# Tuning an antibody Fv against an Ltp-like lipoprotein

The target is an Actinomycetes protein annotated as a putative host cell surface-exposed lipoprotein with an Ltp-like HTH region, possibly just one domain of it. All structures and binding effects here are computed, not measured, and may be mistaken.

Target: MKAAVEAEAKEKAEAEEKLAAEAEAKEELESGTTSQQNARRLAENYLEYSAFPRKSLISQLKYEGFSVKDATWALDHMSVDRNAQAAASAKNYLEYTAFSQKSLTEQLIYEGFTPKQATYGVSKTGL

Starting Fv: VH: EVQLLESGGGLVQPGGSLRLSCAASGLDDVKYYTTWVRQAPGKGLEWVSGITEHSGITYYADSVKGRFTISRDNSKNTLYLQMNSLRAEDTAVYYCAKRNAYLKYIDYWGQGTLVTVSS VL: DIQMTQSPSSLSASVGDRVTITCRSSQGKKNYVAWYQQKPEKAPQSLIYATRLLVSGVPSRFSGSGSGTDFTLTISNLQPEDFATYYCQQSTIFFSTFGGGTKVEIK

Co-folded model of the target and the binder:
Amino acid sequence: MKAAVEAEAKEKAEAEEKLAAEAEAKEELESGTTSQQNARRLAENYLEYSAFPRKSLISQLKYEGFSVKDATWALDHMSVDRNAQAAASAKNYLEYTAFSQKSLTEQLIYEGFTPKQATYGVSKTGL
Amino acid sequence: EVQLLESGGGLVQPGGSLRLSCAASGLDDVKYYTTWVRQAPGKGLEWVSGITEHSGITYYADSVKGRFTISRDNSKNTLYLQMNSLRAEDTAVYYCAKRNAYLKYIDYWGQGTLVTVSS
Amino acid sequence: DIQMTQSPSSLSASVGDRVTITCRSSQGKKNYVAWYQQKPEKAPQSLIYATRLLVSGVPSRFSGSGSGTDFTLTISNLQPEDFATYYCQQSTIFFSTFGGGTKVEIK
Repeated sequence: MKAAVEAEAKEKAEAEEKLAAEAEAKEELESGTTSQQNARRLAENYLEYSAFPRKSLISQLKYEGFSVKDATWALDHMSVDRNAQAAASAKNYLEYTAFSQKSLTEQLIYEGFTPKQATYGVSKTGL
Repeated sequence: EVQLLESGGGLVQPGGSLRLSCAASGLDDVKYYTTWVRQAPGKGLEWVSGITEHSGITYYADSVKGRFTISRDNSKNTLYLQMNSLRAEDTAVYYCAKRNAYLKYIDYWGQGTLVTVSS
Repeated sequence: DIQMTQSPSSLSASVGDRVTITCRSSQGKKNYVAWYQQKPEKAPQSLIYATRLLVSGVPSRFSGSGSGTDFTLTISNLQPEDFATYYCQQSTIFFSTFGGGTKVEIK
């Protein structure tokens, strides 16, 4: 009687430990490692400061010492409206110098926006 | 590591011309705008001119516009500043610099080259 | 055009002091600044970008803060190597504008 209760309690404790370990592993996969979370935090700080296309943001995170894997994970786990980023960048360029629609689109593509993002961004400027 | 080395400074008469060069090495894949910053003796830093890495868009401080021309030769990783119609107030140490295109701070500075405009 | 007004123009301090340098932008919205240190006869070196982010390798006794038009560089526990001239800087996409500088001298 007493030994059976202790054995059942041990099995329940082991099952709970396994479920907790599985939940923690799933949370880490979904939430990222400490390095991945730090990369995302830095990328979010950068995007608050400046419009920043994906390719160039990965390059900047690598410069700061993050692996390509961690930088890529960070950008894949951010809520970023890249079309809005392209529009903000296009408007900033026009504040300081004149562009044709074509030349502004080419400038945004050079910065690393996709052609679709660049076309969208320029469409928001009234050119 | 990115390194910048200026050359071409010297003594020149008012109204004269001088061409500065800046050789870059150790490049990375971060995007930069390359710029010239000057500092007159005993004075603060003054931004002079900049050029984007790809499109070649150039921009100038009002104090030098029309007299200075920034350019580059990508095959040599070299930046130039052509200075014409030089004035005494152009006397300064001229720094070549790479400004981060998105974070907008100067990440790398050269050691500077002295330009003296005097009779 | 952005103008950056930096103060004080000079200050005297002792090793171990906490010093604060201020910079004011002529434009009133969503500004960010960088801070540079320059020792005599040397090129400037970057300390802080995006108002508060330390350049890699810069000691943690340097900190930046501010928003809107008003920005500060704070040096805690001033060290002998910190006696230098400090500049703030703000940039648009194309232009950069420097403050007039603050010379930090040993008392």

Numbering runs sequentially along each chain, including the antibody's heavy (HC) and light (LC) chains.

The Fv sits on a largely helical, tyrosine-rich surface. In CDR-H3, HC Y102 lies against the target loop spanning S50 to P53, with HC L103 beside target Y46, F52 and Q60. CDR-H1 meets target K62 and Y63, CDR-H2 reaches target Q107 and Y110, and the LC covers target Y46, Y49, Y93 and Y96.

Each candidate is built from and compared with the template, the best design so far.

## 1. HC D28L and HC K31E

With HC D28L and HC K31E, the predicted hold on the target is essentially unchanged. HC L28 gives up the aspartate's contact with target Y63, and HC E31 only grazes target Y110, whose backbone the lysine hydrogen-bonds. These contacts seem dispensable, though a new one between HC K104 and target Y49 may compensate. The template stays.

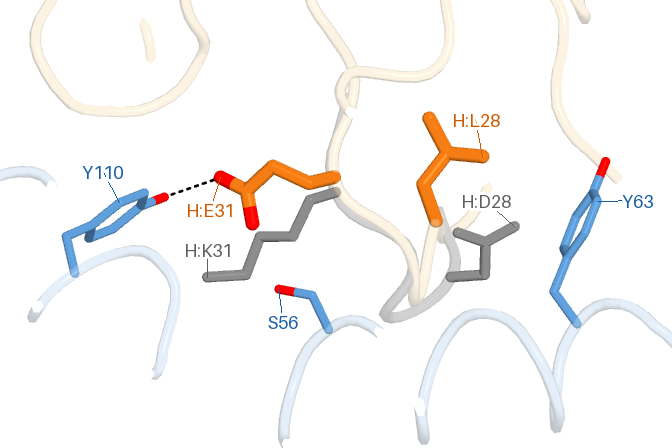
HC D28L and K31E near target S56, Y63 and Y110, with old side chains gray, new ones orange and target residues blue. The close-ups each come from a single predicted structure, whose polar contacts are dashed; the description keeps to bonds found in a majority of the models.

## 2. HC V30Y

From what the model says, HC V30Y likely diminishes binding sharply. The valine nestles against target Q60 and Y63, while the tyrosine variant has no reliable placement. The space is probably too tight for a ring.

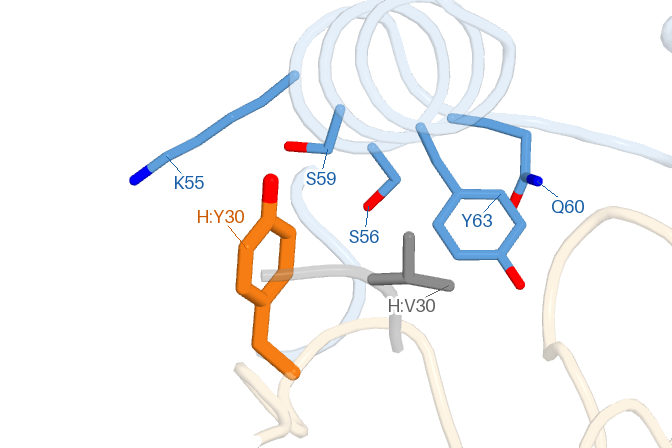
HC V30Y overlaid on the template's pose, with target S56, S59, Q60 and Y63.

## 3. HC Y33V

I'd call HC Y33V a heavy loser for predicted binding. The tyrosine hydrogen-bonds to target Y93, and without it the docking becomes uncertain. Valine lacks both hydroxyl and ring, so either loss could matter.

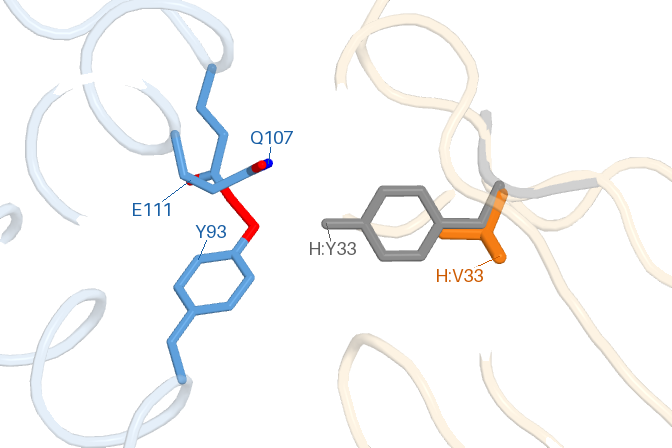
HC Y33V overlaid on the template's pose, with target Y93, Q107 and E111.

## 4. HC D28W and HC L103I

The HC D28W and HC L103I changes together hurt predicted binding badly, leaving no dependable pose. Tryptophan adds bulk beside target Y63, while isoleucine moves the branch point of a side chain fitted against target Y46, F52 and Q60. Either could be responsible.

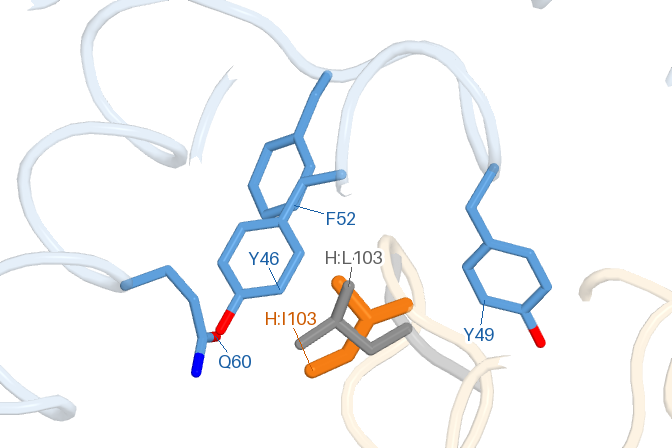
HC L103I overlaid on the template's pose, with target Y46, Y49, F52 and Q60.

## 5. HC N100H and HC Y102D

The HC N100H and HC Y102D variant is predicted to be far less able to bind, and its position is unresolved. In the template, HC N100 hydrogen-bonds to target Q60, and the HC Y102 ring lies against target F52, P53, S56 and E111. Aspartate plausibly suffers beside nonpolar groups and a glutamate, but the histidine may share the blame.

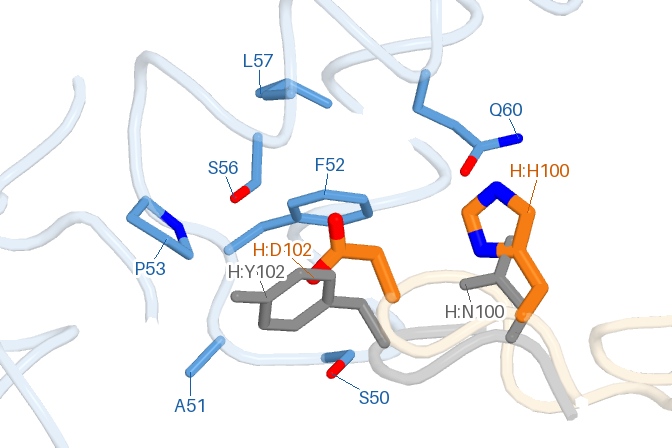
HC N100H and Y102D overlaid on the template's pose, with target F52, P53, S56 and Q60.

## 6. HC L103F

The HC L103F variant's modelled grip is much looser than before, with no trustworthy pose. Phenylalanine is hydrophobic like leucine, so the space among target Y46, F52 and Q60 appears to select for size and shape.

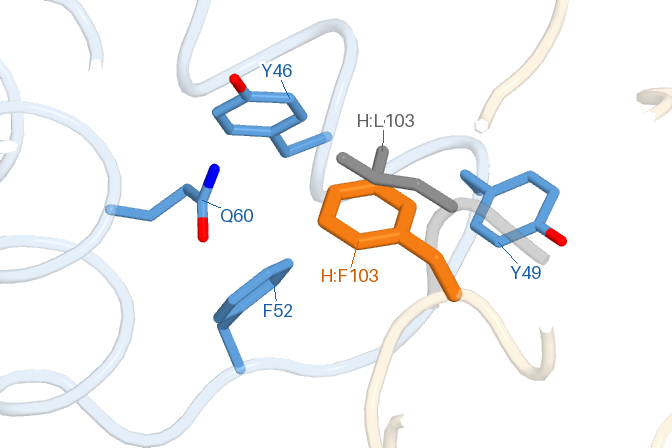
HC L103F with target Y46, Y49, F52 and Q60.

## 7. HC Y33F and HC Y102W

With HC Y33F and HC Y102W, the computed hold stays about the same. HC F33 loses the hydrogen bond to target Y93. HC W102 keeps the tyrosine's packing and its backbone bond to target S50 and adds contact with target A51, but drops the hydrogen bonds to target S56 and the E111 backbone.

Both positions remain aromatic, suggesting that the rings matter more than the hydroxyls, although opposing effects could cancel. The template is still the starting design.

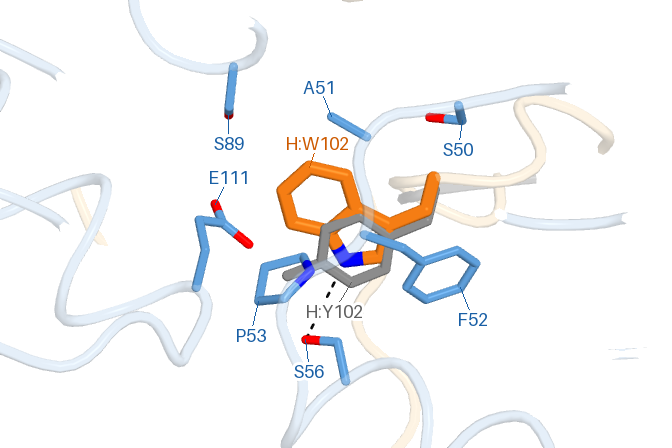
HC Y102W with target S50, A51, F52, P53, S56 and E111.

## 8. HC Y102F

According to the model, HC Y102F likely enhances binding greatly. The ring still rests against target F52, P53, S56 and E111, and the backbone bond to target S50 survives. The hydrogen bonds to target S56 and the E111 backbone disappear.

The contacts alone don't explain the gain. A buried hydroxyl must shed its water, and here its bonds may not repay that cost. This candidate becomes the template.

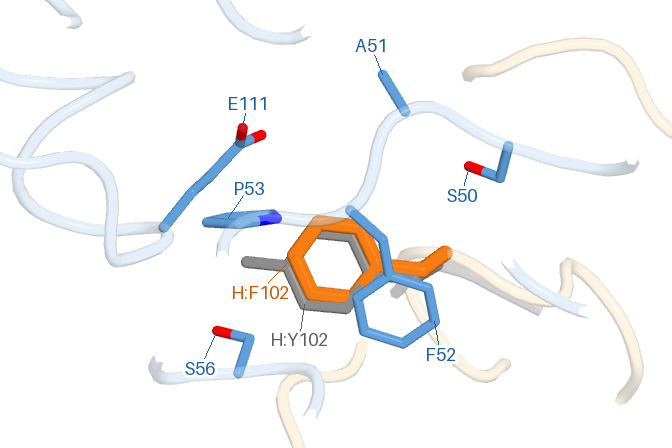
HC Y102F with target S50, F52, P53, S56 and E111.

## 9. HC F102Y and HC K104Y

I'd call HC F102Y with HC K104Y a major loser in the prediction. HC Y102 restores the hydrogen bonds to target S56 and E111, while HC Y104 brushes target S50 and N92 where the lysine brushes Y49 and S50. Undoing the previous mutation could account for the drop, so the effect of HC K104Y is unknown. The template keeps HC F102.

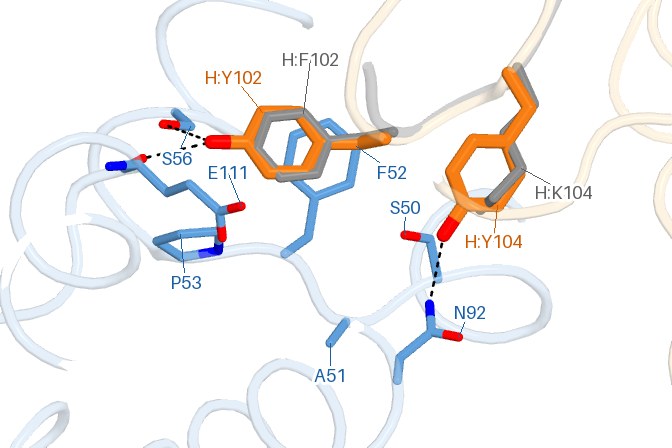
HC F102Y and K104Y with target S50, F52, S56, N92 and E111.

## 10. HC F102L and HC L103H

The HC F102L and HC L103H changes are computed to hurt binding severely, and the complex no longer settles. Leucine removes the flat ring from target F52 and P53. Histidine puts a polar ring where the template's leucine meets target Y46, Y49, F52 and Q60. Their effects cannot be separated.

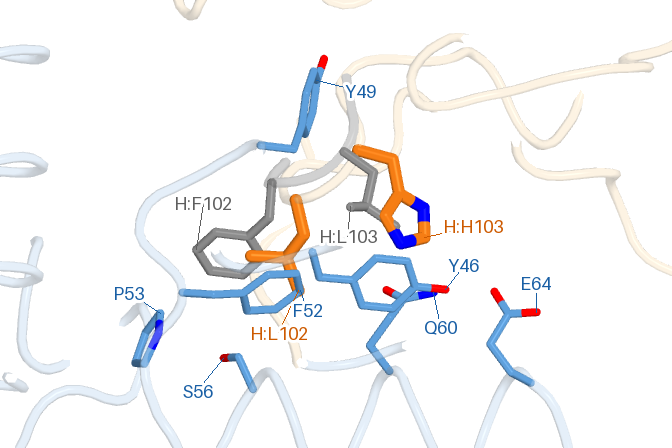
HC F102L and L103H overlaid on the template's pose, with target Y46, Y49, F52, P53 and Q60.

## 11. HC D28I

HC D28I is expected to leave the Fv far less able to bind, with its docking in doubt. The template's aspartate only skims target Y63, so contacts offer little explanation. Since leucine is tolerated in candidate 1, isoleucine's branching near the backbone might disturb CDR-H1.

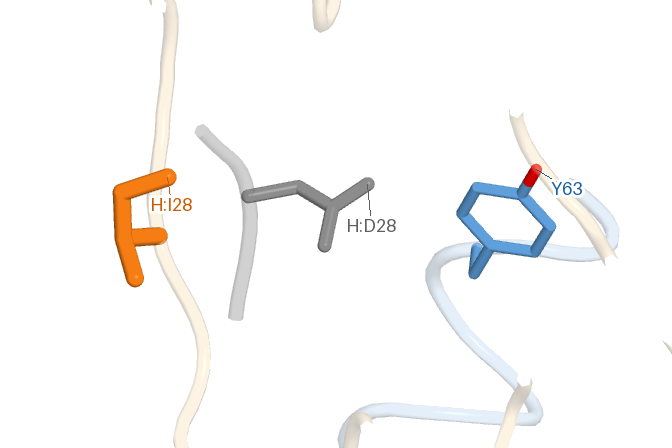
HC D28I overlaid on the template's pose, with target Y63.

## 12. HC L103F

On the current template, the HC L103F variant's predicted grip is again much looser, and no convincing pose emerges. The leucine fits against target Y46, Y49, F52 and Q60, with a backbone hydrogen bond to target Y49. A ring seems too bulky here whether its neighbour is HC Y102 or F102.

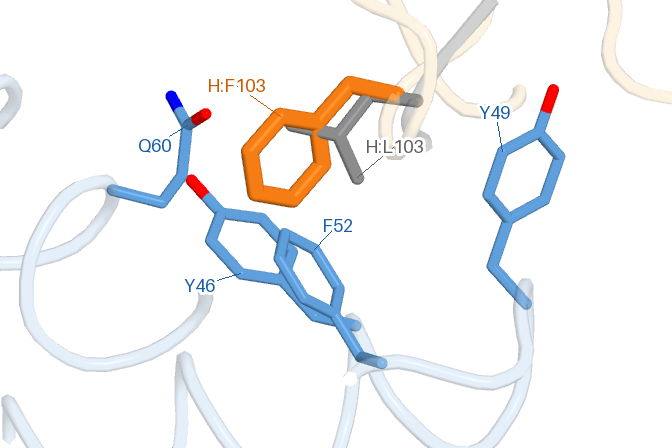
HC L103F overlaid on the template's pose, with target Y46, Y49, F52 and Q60.

## 13. HC I57T and HC F102G

With HC I57T and HC F102G, the modelled hold loosens drastically and the placement becomes unreliable. Threonine offers less nonpolar surface than isoleucine to target T97 and F99. Glycine strips the ring from target F52 and P53 and makes CDR-H3 more flexible. That looks the costlier mutation, though neither is tested alone.

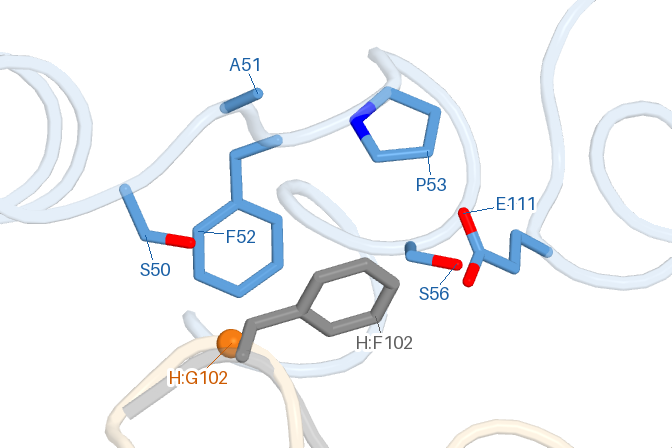
HC F102G overlaid on the template's pose, with target S50, F52, P53, S56 and E111.

## 14. HC K31I and LC I93L

From what the model says, HC K31I with LC I93L likely enhances binding. HC I31 keeps the lysine's contact with target Y110 and adds target E111. LC L93 meets target N92, Y93 and Y96, just as isoleucine does. The gain comes despite HC D107 losing contact with target Y63, and may reflect a closer nonpolar fit at either site. Both mutations enter the template.

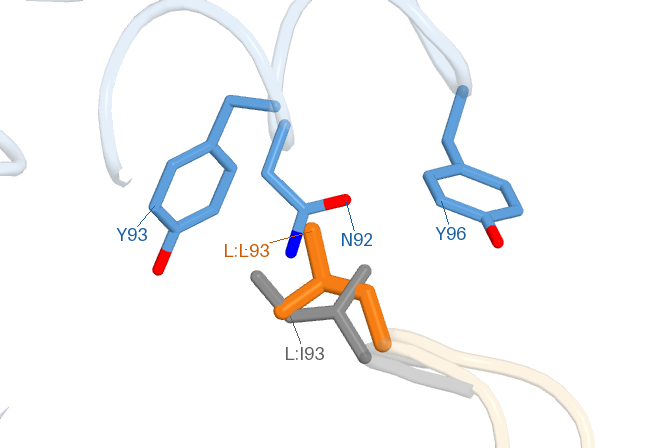
LC I93L with target N92, Y93 and Y96.

## 15. HC H54F and HC A101L

I'd call HC H54F with HC A101L a winner for predicted binding. HC F54 retains the histidine's contacts with target Q107 and Y110 and extends to target E106. HC L101 reaches target E111, where alanine has no lasting contact. Both plausibly bury more of this helix, since even glutamate has a hydrocarbon stem, but the credit cannot be divided. Both are kept.

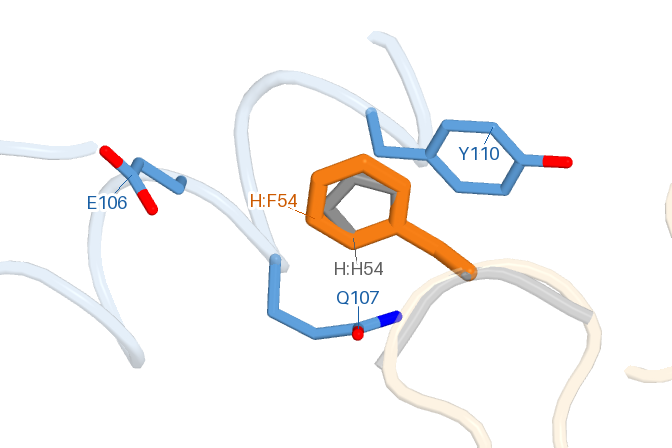
HC H54F with target E106, Q107 and Y110.

## The resulting design

Candidate 15 is the best overall, carrying HC K31I, H54F, A101L and Y102F, plus LC I93L. Its modelled interface is confident, and it is predicted to bind far better than the starting design.

Final Fv: VH: EVQLLESGGGLVQPGGSLRLSCAASGLDDVIYYTTWVRQAPGKGLEWVSGITEFSGITYYADSVKGRFTISRDNSKNTLYLQMNSLRAEDTAVYYCAKRNLFLKYIDYWGQGTLVTVSS VL: DIQMTQSPSSLSASVGDRVTITCRSSQGKKNYVAWYQQKPEKAPQSLIYATRLLVSGVPSRFSGSGSGTDFTLTISNLQPEDFATYYCQQSTLFFSTFGGGTKVEIK

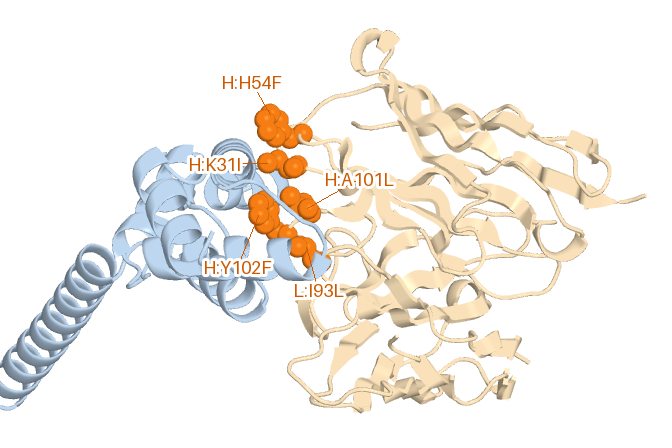
The final complex, with the target pale blue, the Fv pale orange and the mutated side chains as orange spheres.

## What this target wants

The predictions favor a CDR-H3 core with phenylalanine at HC 102, against target F52 and P53, and leucine at HC 103, against target Y46, Y49 and F52. Around it, they favor a compact valine at HC 30 and an aromatic ring at HC 33. Hydrophobic side chains at HC 31, 54 and 101 appear to suit the target helix spanning E106 to E111, and leucine at LC 93 fits against target Y93 and Y96, though these gains come only from paired mutations.

The design also retains polar contacts, including HC D29 with target K62, HC S55 with target Q107 and HC N100 with target Q60, none tested in isolation.

The predictions argue against rings at HC 30 or 103, valine at HC 33 and isoleucine at HC 28. At HC 102, every candidate lacking a ring fares poorly, albeit alongside another mutation, and even tyrosine, despite its extra hydrogen bonds, is predicted to bind less well than phenylalanine.